Designing a minibinder against a CBS domain-containing protein, one substitution at a time

The target is a bacterial CBS domain-containing protein, and the sequence used may be only one domain of it.

Target sequence: MRVDFERLDRMPSVKVAMTPFPFCVDADAPLSDARAMMVEHGIHHLPVTEGDRLVGVISGREVALGTAISSVRDPAREPRIRDACVLHAYVVEDTAPLDEVVLHMAEERLGSALVVRRGKLVGVFTVTDACRHLGQWLRGRFGGPLDDEVA

Starting minibinder: MKKIELEGFSLTMKREKQEDDGYYYLQFEYENKNGSKYYRHTLAEEDEVEEYEKEQIDYFKKYVKRKLQ

Backbone model:
Amino acid sequence: MRVDFERLDRMPSVKVAMTPFPFCVDADAPLSDARAMMVEHGIHHLPVTEGDRLVGVISGREVALGTAISSVRDPAREPRIRDACVLHAYVVEDTAPLDEVVLHMAEERLGSALVVRRGKLVGVFTVTDACRHLGQWLRGRFGGPLDDEVA
Amino acid sequence: MKKIELEGFSLTMKREKQEDDGYYYLQFEYENKNGSKYYRHTLAEEDEVEEYEKEQIDYFKKYVKRKLQ
């Protein structure tokens, strides 16, 4: 999905730049399910839900740490996603101004923002999304590597 | 509720009308041949529902094709 920042006459909301239809994991699922999702779909952050309720976010870091801690404290017990996930994820409304979201992520060193509408998860906005949009905008503005017009 | 099956994989799609008129909570459950399940969901306006479902069906078909190669 490409956003044409040059055609905008107002600050866009995070909705315009986010990844919609995020893959999610259930808080009560095994921690290994989160790792499997990340590998299968090439993603690094997963919203954690309980039904339609947003509980938090989990990344590969939390999976690795949670696995290591569980194997030491209680190796017979399978760790659950709720045991390792970040409960205080950065959550924004889909109408939040994009510049505020991006700058807040930079200031607080956050890898992602969870995007909601009417209390329901609708997207994820990641540092990778921000980098992709910036790269695409720069390429469109200044020309990138040789673009083969026949492609 | 709609379910699409292809080559042992399935996609189940569910619409939940919200209290606010004109909004639906869409839920997508993908099931692989080995029984593994993946979930996506979003909030959609009424006029977006069919388009969003079509997008997920297209994604599902491409995903299944890739996994069979």

The structures and the outcomes described here are all computed, so read every binding effect as a model's prediction and not as a laboratory result.

In the first round, it is D20E, L43Y, E55M and Y59S together that are being evaluated, and the resulting binder is predicted to be a much looser binder of the target than the parent, here the starting design. The parent stays. In it, the binder's Asp20 forms a salt bridge with the target's Arg118, Leu43 on the fourth strand lies against Arg117, Arg118 and Lys120, Glu55 grazes Phe21, and Tyr59 on the helix touches Phe23 and hydrogen-bonds to His41. The modelled pose of the variant is too uncertain to show which contacts survive, so no single substitution can be blamed.

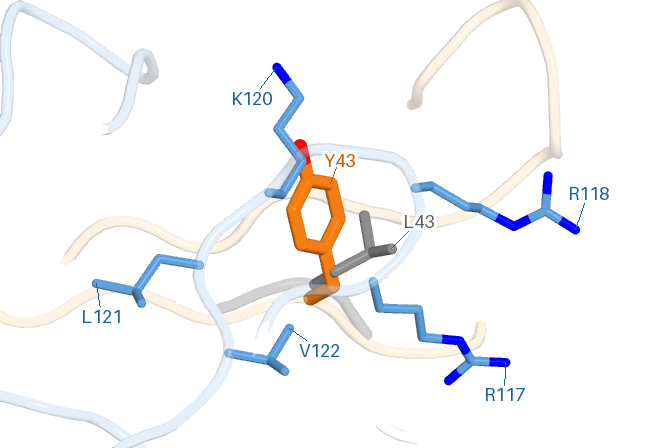
L43Y laid onto the earlier design's pose, near target residues Arg117, Arg118, Lys120, Leu121 and Val122, with the old side chain gray, the new one orange and the target's residues blue. The close-ups each come from a single predicted structure, whose polar contacts are dashed; the discussion ignores those that don't recur across predictions.

Round two returns to Leu43. In the L43V variant, the bond with the target is predicted to be about as strong as in the parent, which is kept. Val43 gives up the target's Arg117 and Arg118, stays against Lys120 and reaches Val122, while the binder's Tyr23 gains a hydrogen bond to Arg118. Both side chains are compact and nonpolar, which may be why the exchange costs so little.

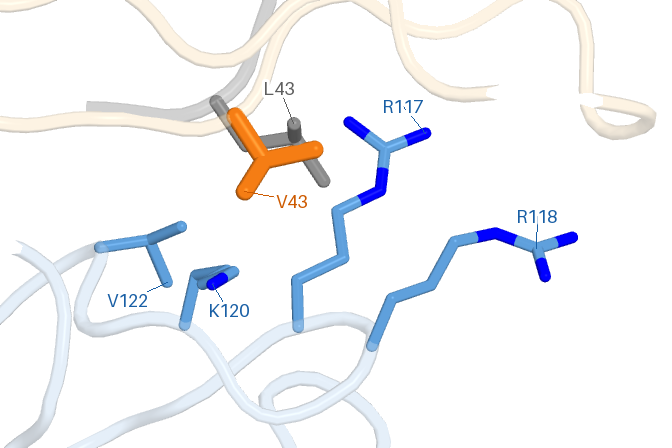
L43V beside target residues Arg117, Arg118, Lys120 and Val122.

Round three turns to Arg40, also on the fourth strand. Variant R40F is predicted to be strongly affinity-lowering, and the parent stands. Arg40 hydrogen-bonds through its side chain to the backbone of the target's Phe21 and lies against Phe21 and Phe23. The variant has no reliable modelled pose, but phenylalanine's side chain cannot make that hydrogen bond, a likely part of the loss.

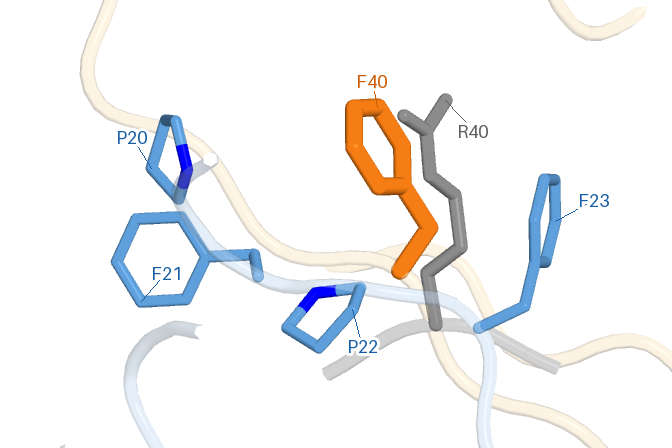
R40F near target residues Pro20, Phe21, Pro22 and Phe23.

Round four moves two residues along the strand. If Y38H is engineered into this binder, the target is expected to find it a nearly unchanged partner, and the parent is retained. Tyr38 touches the target's Phe23, Met37 and His41; His38 keeps the first two and loses His41. Histidine is also an aromatic ring, which may be enough for the contacts that remain.

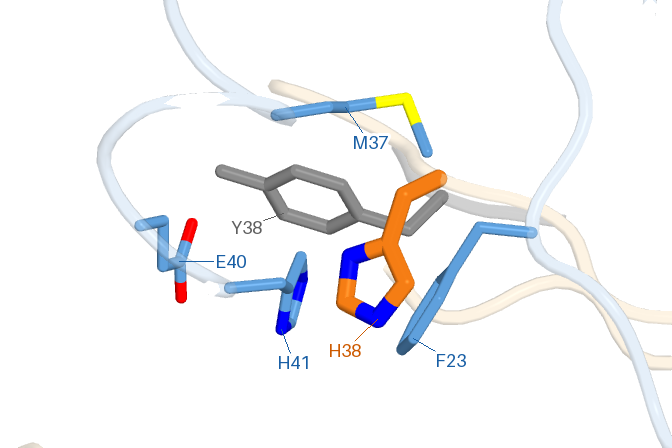
Y38H near target residues Phe23, Met37, Glu40 and His41.

Round five is on the helix. Relative to the parent, E55F is predicted to make the interaction with the target neither clearly stronger nor weaker, so it is not carried forward. Glu55 only grazes the target's Phe21, whereas Phe55 sits firmly against it. Elsewhere, the binder's Tyr30 reaches Phe23, Asn32 hydrogen-bonds to Glu40 and Glu48 pairs with Lys15, but Phe28 loses its contact with Phe21. That loss may offset some of the gains.

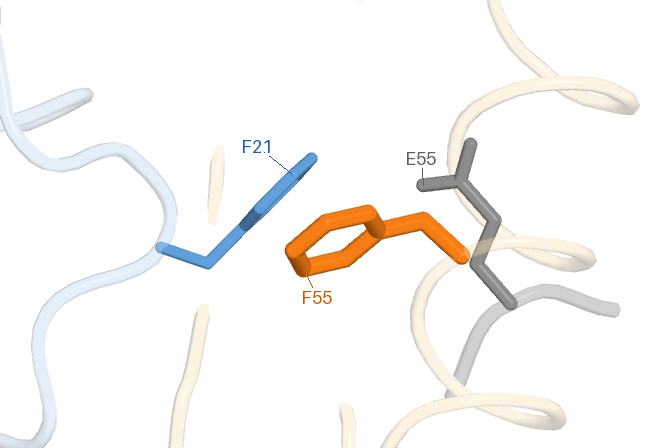
E55F beside the target's Phe21.

In round six, it is Y25A, Y39E, Y52W and Y63M that are being evaluated together, and the resulting binder is predicted to be a looser binder of the target than the parent, which stays. Tyr25 touches the target's Asp52 and Lys120; Ala25 holds neither. Tyr63 contacts Glu40 and His41 and hydrogen-bonds to Glu40; Met63 does none of this. Glu39 keeps the backbone hydrogen bond with Cys24 and adds side-chain contact, and Trp52 still covers Phe21. The pose shifts, and Asp21 gains a salt bridge with Arg117. The contacts lost at 25 and 63 may contribute, but the edits cannot be separated.

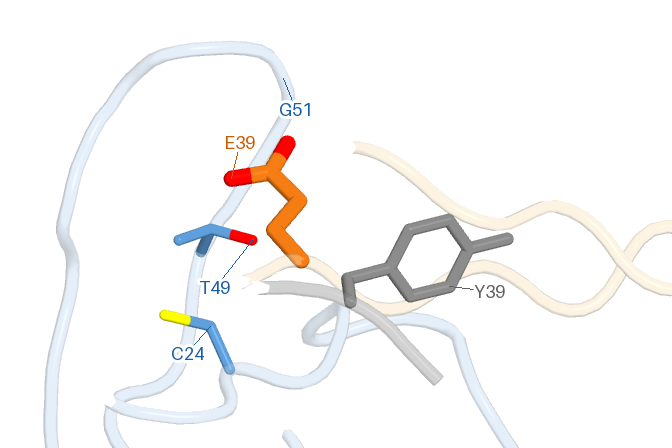
Y39E near target residues Cys24, Thr49 and Gly51.

Round seven tests position 41, on the fourth strand. In the H41P variant, the bond with the target is predicted to be stronger than in the parent, and H41P becomes part of the new parent. His41 touches the target's Cys24; Pro41 keeps that contact and adds Pro22. A nonpolar side chain plausibly suits these neighbours better than a polar one.

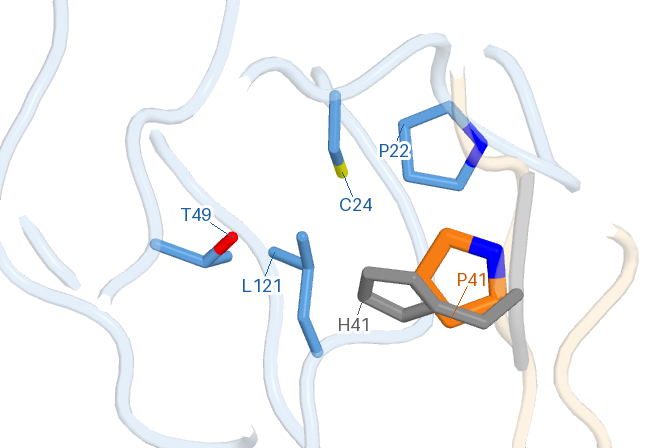
H41P near target residues Pro22, Cys24, Thr49 and Leu121.

Round eight goes back to Arg40. Variant R40N is predicted to be affinity-lowering, and the parent is unchanged. Asn40 still hydrogen-bonds to the backbone of the target's Phe21 and touches Phe21, Pro22 and Phe23. Tyr30 gains Phe23, while Pro41 loses Pro22. Since the local contacts largely survive, the drop may reflect arginine's lost size and positive charge.

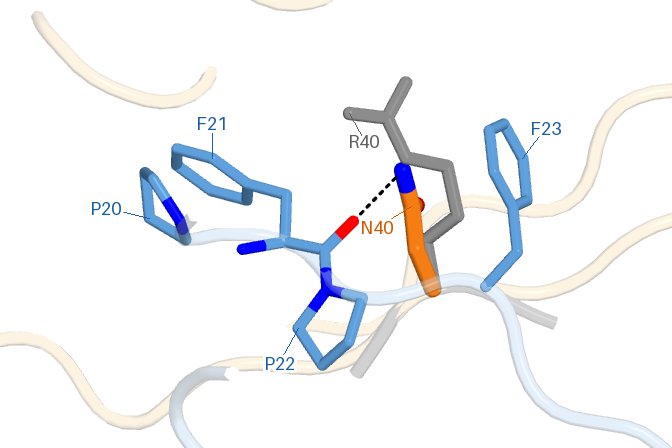
R40N near target residues Pro20, Phe21, Pro22 and Phe23.

Round nine takes Tyr25, on the third strand, alone. If Y25D is engineered into this binder, the target is expected to find it much the same partner, and the parent is kept. Tyr25 lies against the target's Lys120; Asp25 also touches it and adds a salt bridge, while Pro41 gains Leu121. Opposite charges may make up for the lost aromatic surface.

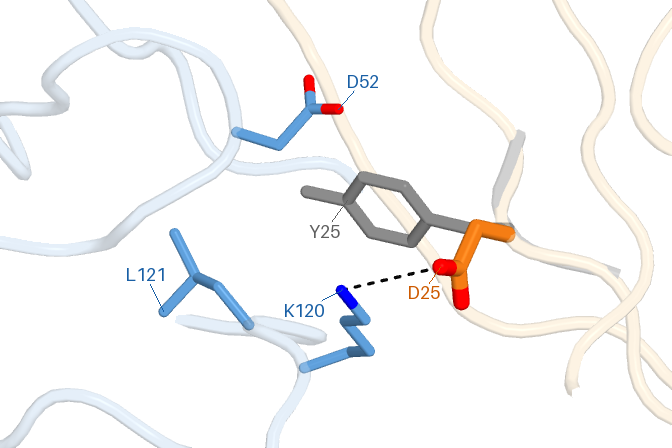
Y25D near target residues Asp52, Lys120 and Leu121.

Round ten tries the longer acid at the same place. Relative to the parent, Y25E is predicted to make the interaction with the target neither notably stronger nor weaker, so the parent remains. Glu25 also touches Lys120 and forms a salt bridge with it. Tyr39 gains a hydrogen bond to the target's Thr49, and the binder's Glu16 no longer sits near the like-charged Asp52. As with aspartate, the new charge pairing may simply balance the loss of the ring.

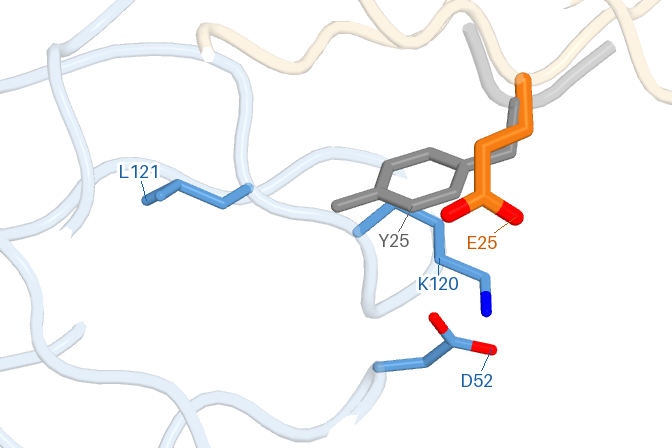
Y25E near target residues Asp52, Lys120 and Leu121.

In round eleven, it is Y39S that is being evaluated, and the resulting binder is predicted to be a tighter binder of the target than the parent. Y39S is carried forward alongside H41P. Tyr39, on the fourth strand, shares a backbone-to-backbone hydrogen bond with the target's Cys24 and also touches it with its side chain. Ser39 keeps the hydrogen bond and drops the side-chain contact. The listed contacts do not explain why this should help.

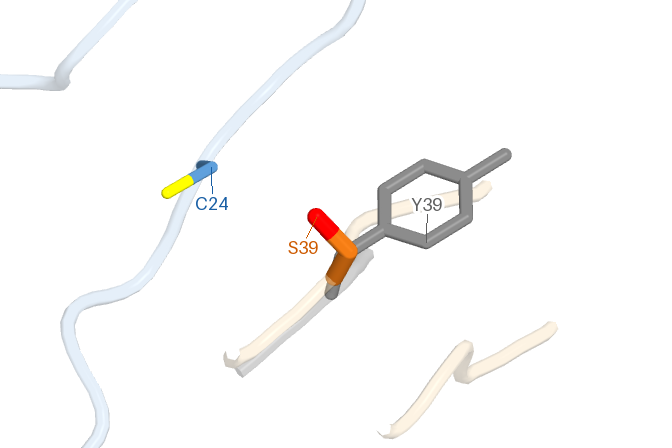
Y39S beside the target's Cys24.

Round twelve puts another neutral side chain at position 40. In the R40Q variant, the bond with the target is predicted to be far weaker than in the parent, which stays. Gln40 keeps the hydrogen bond to the backbone of Phe21 and the contacts with Phe21, Pro22 and Phe23. Around it, Glu16 and Gln18 newly engage Lys120 and Asp21 pairs with Arg118, but Asp20 loses Arg118, and Tyr23 loses its hydrogen bond to Arg117 and its contact with Arg118. The loss of arginine's positive charge is one plausible cause.

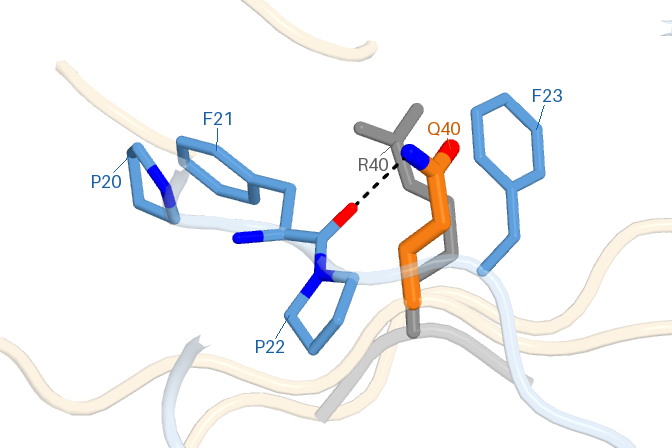
R40Q near target residues Pro20, Phe21, Pro22 and Phe23.

Round thirteen combines substitutions on both strands and the helix. Variant F28D, Y38N, Y59F, K67M is predicted to be strongly affinity-lowering, and the parent stands. Asp28 still touches the target's Phe21, as Phe28 does. Asn38 loses Phe23 and only brushes Cys24 and Met37. Phe59 meets Phe23 more firmly than Tyr59, while Met67 gives up the salt bridge between Lys67 and Glu40. The pose shifts: Asp21 pairs with Arg117, Leu26 reaches Phe21 and Pro41 gains a backbone hydrogen bond with Phe21, but Tyr23 loses both arginines. A charged residue facing Phe21 looks a poor match, though the combination hides each edit's share.

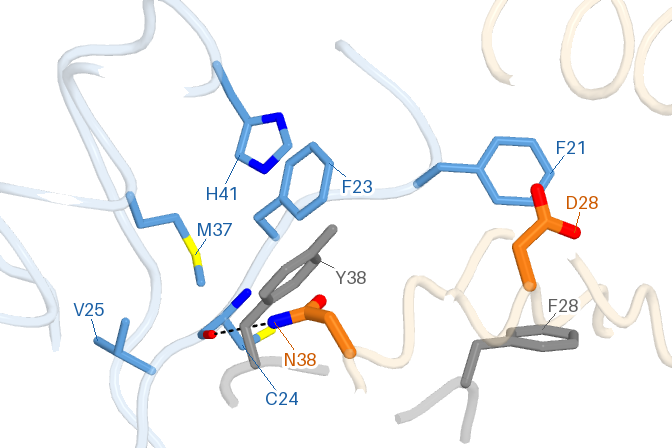
Y38N and F28D near target residues Phe21, Phe23, Cys24, Val25, Met37 and His41.

Round fourteen addresses Gln18, on the second strand. If Q18D is engineered into this binder, the target is expected to find it a tighter partner, and Q18D joins the parent. Gln18 barely meets the target's Lys120; Asp18 forms salt bridges with Arg117 and Arg118. Glu16 also pairs with Lys120, Asp21 with Arg117, and Tyr23 moves onto Lys15, giving up its contacts with the two arginines, while Leu43 leaves Arg118. A negative charge plausibly suits this basic patch.

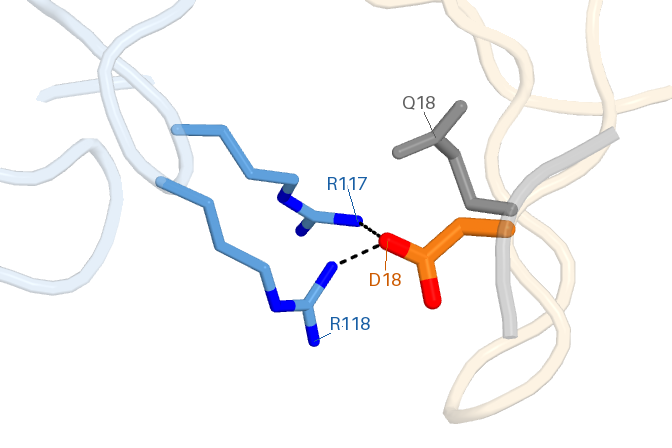
Q18D beside target residues Arg117 and Arg118, with the old binder laid onto the new pose.

Round fifteen makes four exchanges. Relative to the parent, Y23L, Y38F, Q56M and Y59F together are predicted to make the interaction with the target stronger, and all four are carried forward. Leu23 stays on the target's Lys15, Phe38 on Phe23 and Met37, Met56 on Phe21, and Phe59 on Phe23. Tyr25 and Gln27 gain hydrogen bonds to Asp52, Glu16 moves away from Asp52 while Glu29 comes near it, and Tyr63 loses Glu40. Less polar side chains may suit the largely nonpolar surface around Phe21 and Phe23, but the credit cannot be divided among the four.

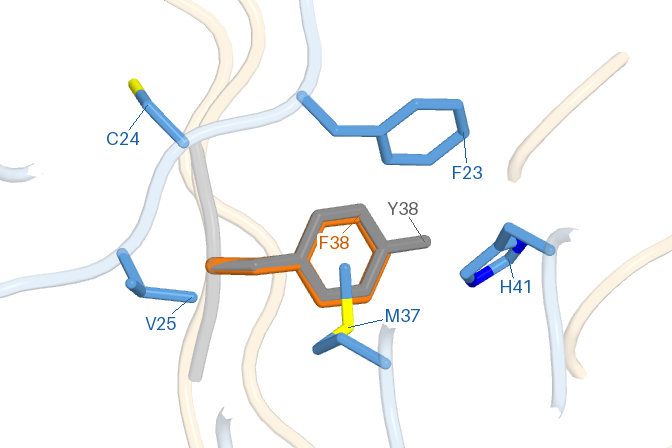
Y38F near target residues Phe23, Cys24, Val25, Met37 and His41.

In round sixteen, it is E55R that is being evaluated, and the resulting binder is predicted to be about as tight a binder of the target as the parent, which is kept. Arg55, like Glu55, only grazes the target's Phe21. With so little contact either way, even a reversed charge may matter little here.

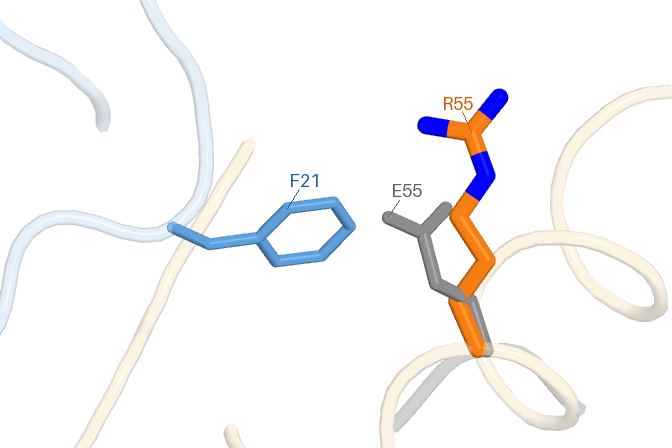
E55R beside the target's Phe21.

Round seventeen again spreads its edits widely. In the D20E, F28L, S36M, Y52Q variant, the bond with the target is predicted to be far weaker than in the parent, which stays. Glu20 loses the salt bridge with Arg118, Leu28 leaves Phe21, Met36 trades a hydrogen bond to Asp33 for contact with Ala36, and Gln52 only brushes Phe21. The pose shifts; Tyr63 gains Phe23 and His41, while Asp18 loses Arg117, Leu23 loses Lys15 and Tyr25 loses its hydrogen bond to Asp52. Reduced cover over Phe21 may contribute, but no single edit can be held responsible.

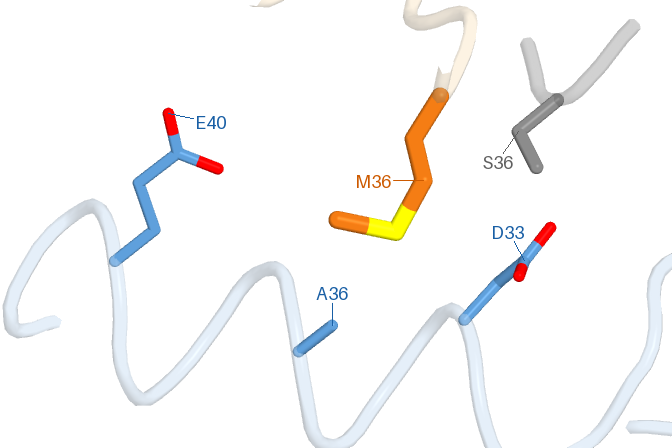
S36M near target residues Asp33, Ala36 and Glu40.

Round eighteen repeats an earlier substitution in the improved background. Variant R40F is predicted to be strongly affinity-lowering here too, and the parent is unchanged. Phe40 still lies against the target's Phe21 and Phe23, but the hydrogen bond to the backbone of Phe21 is gone. Thr42 also loses its hydrogen bond to the backbone of Val122, and Tyr63 loses His41. Aromatic contact alone seems unable to replace what the polar, charged arginine provides.

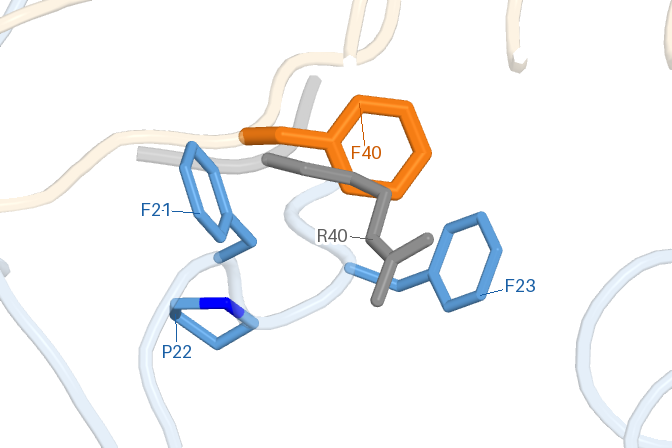
R40F near target residues Phe21, Pro22 and Phe23.

Round nineteen evaluates D21Y, K37G, R40I and P41W. If these four are engineered into this binder, the target is expected to find it a far looser partner, and the parent stays. In that parent, Asp21 pairs with the target's Arg117, Lys37 grazes Val25 and Asp33, Arg40 holds Phe21 and Phe23, and Pro41 touches Pro22, Cys24 and Leu121 while sharing a backbone hydrogen bond with Phe21. The variant's pose is too uncertain to trace these contacts. Isoleucine's inability to hydrogen-bond through its side chain may play a part, but the four effects remain tangled.

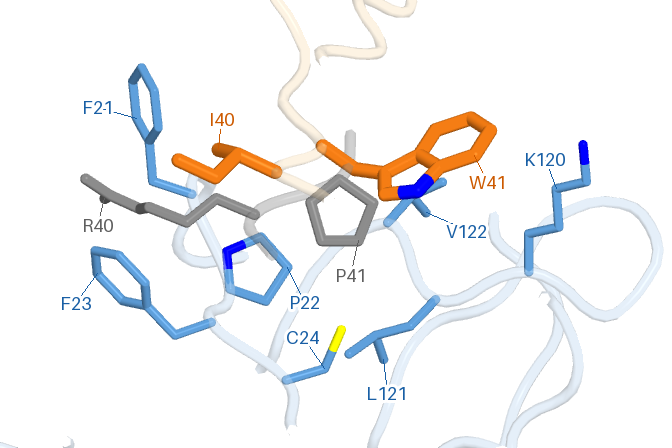
P41W and R40I near target residues Phe21, Pro22, Phe23, Cys24, Lys120, Leu121 and Val122.

The best design overall is therefore the parent that emerged from round fifteen, carrying Q18D, Y23L, Y38F, Y39S, H41P, Q56M and Y59F. It is predicted to bind far more tightly than the starting design.

Final minibinder: MKKIELEGFSLTMKREKDEDDGLYYLQFEYENKNGSKFSRPTLAEEDEVEEYEKEMIDFFKKYVKRKLQ

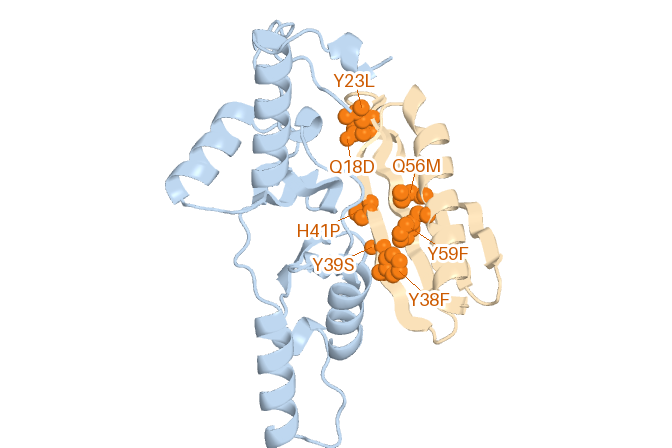
The whole final complex, with the target pale blue, the binder pale orange and the side chains that differ from the start shown as orange spheres.

What the predictions favor for this target is, above all, arginine at position 40. Phenylalanine, asparagine and glutamine each lower the predicted affinity there, so neither a hydrogen bond nor aromatic contact is enough alone. Beside it, position 41 favors proline over histidine against Pro22 and Cys24, and position 39 favors serine over tyrosine, for reasons the contacts leave open. Facing the target's Arg117 and Arg118, aspartate at 18 is favored over glutamine, and the acids at 20 and 21 are sensible to keep, though their replacements were tested only in groups. Around Phe21, Phe23 and Met37, the best design uses nonpolar Phe28, Phe38, Met56 and Phe59, with Tyr52 alongside; this too rests largely on combined edits. Some places are forgiving: leucine or valine serves at 43, tyrosine, aspartate or glutamate at 25, and glutamate, phenylalanine or arginine at 55. The clearest thing to avoid is replacing Arg40; more tentatively, avoid stripping contacts from Phe21 and Phe23 or removing negative charge opposite the arginines.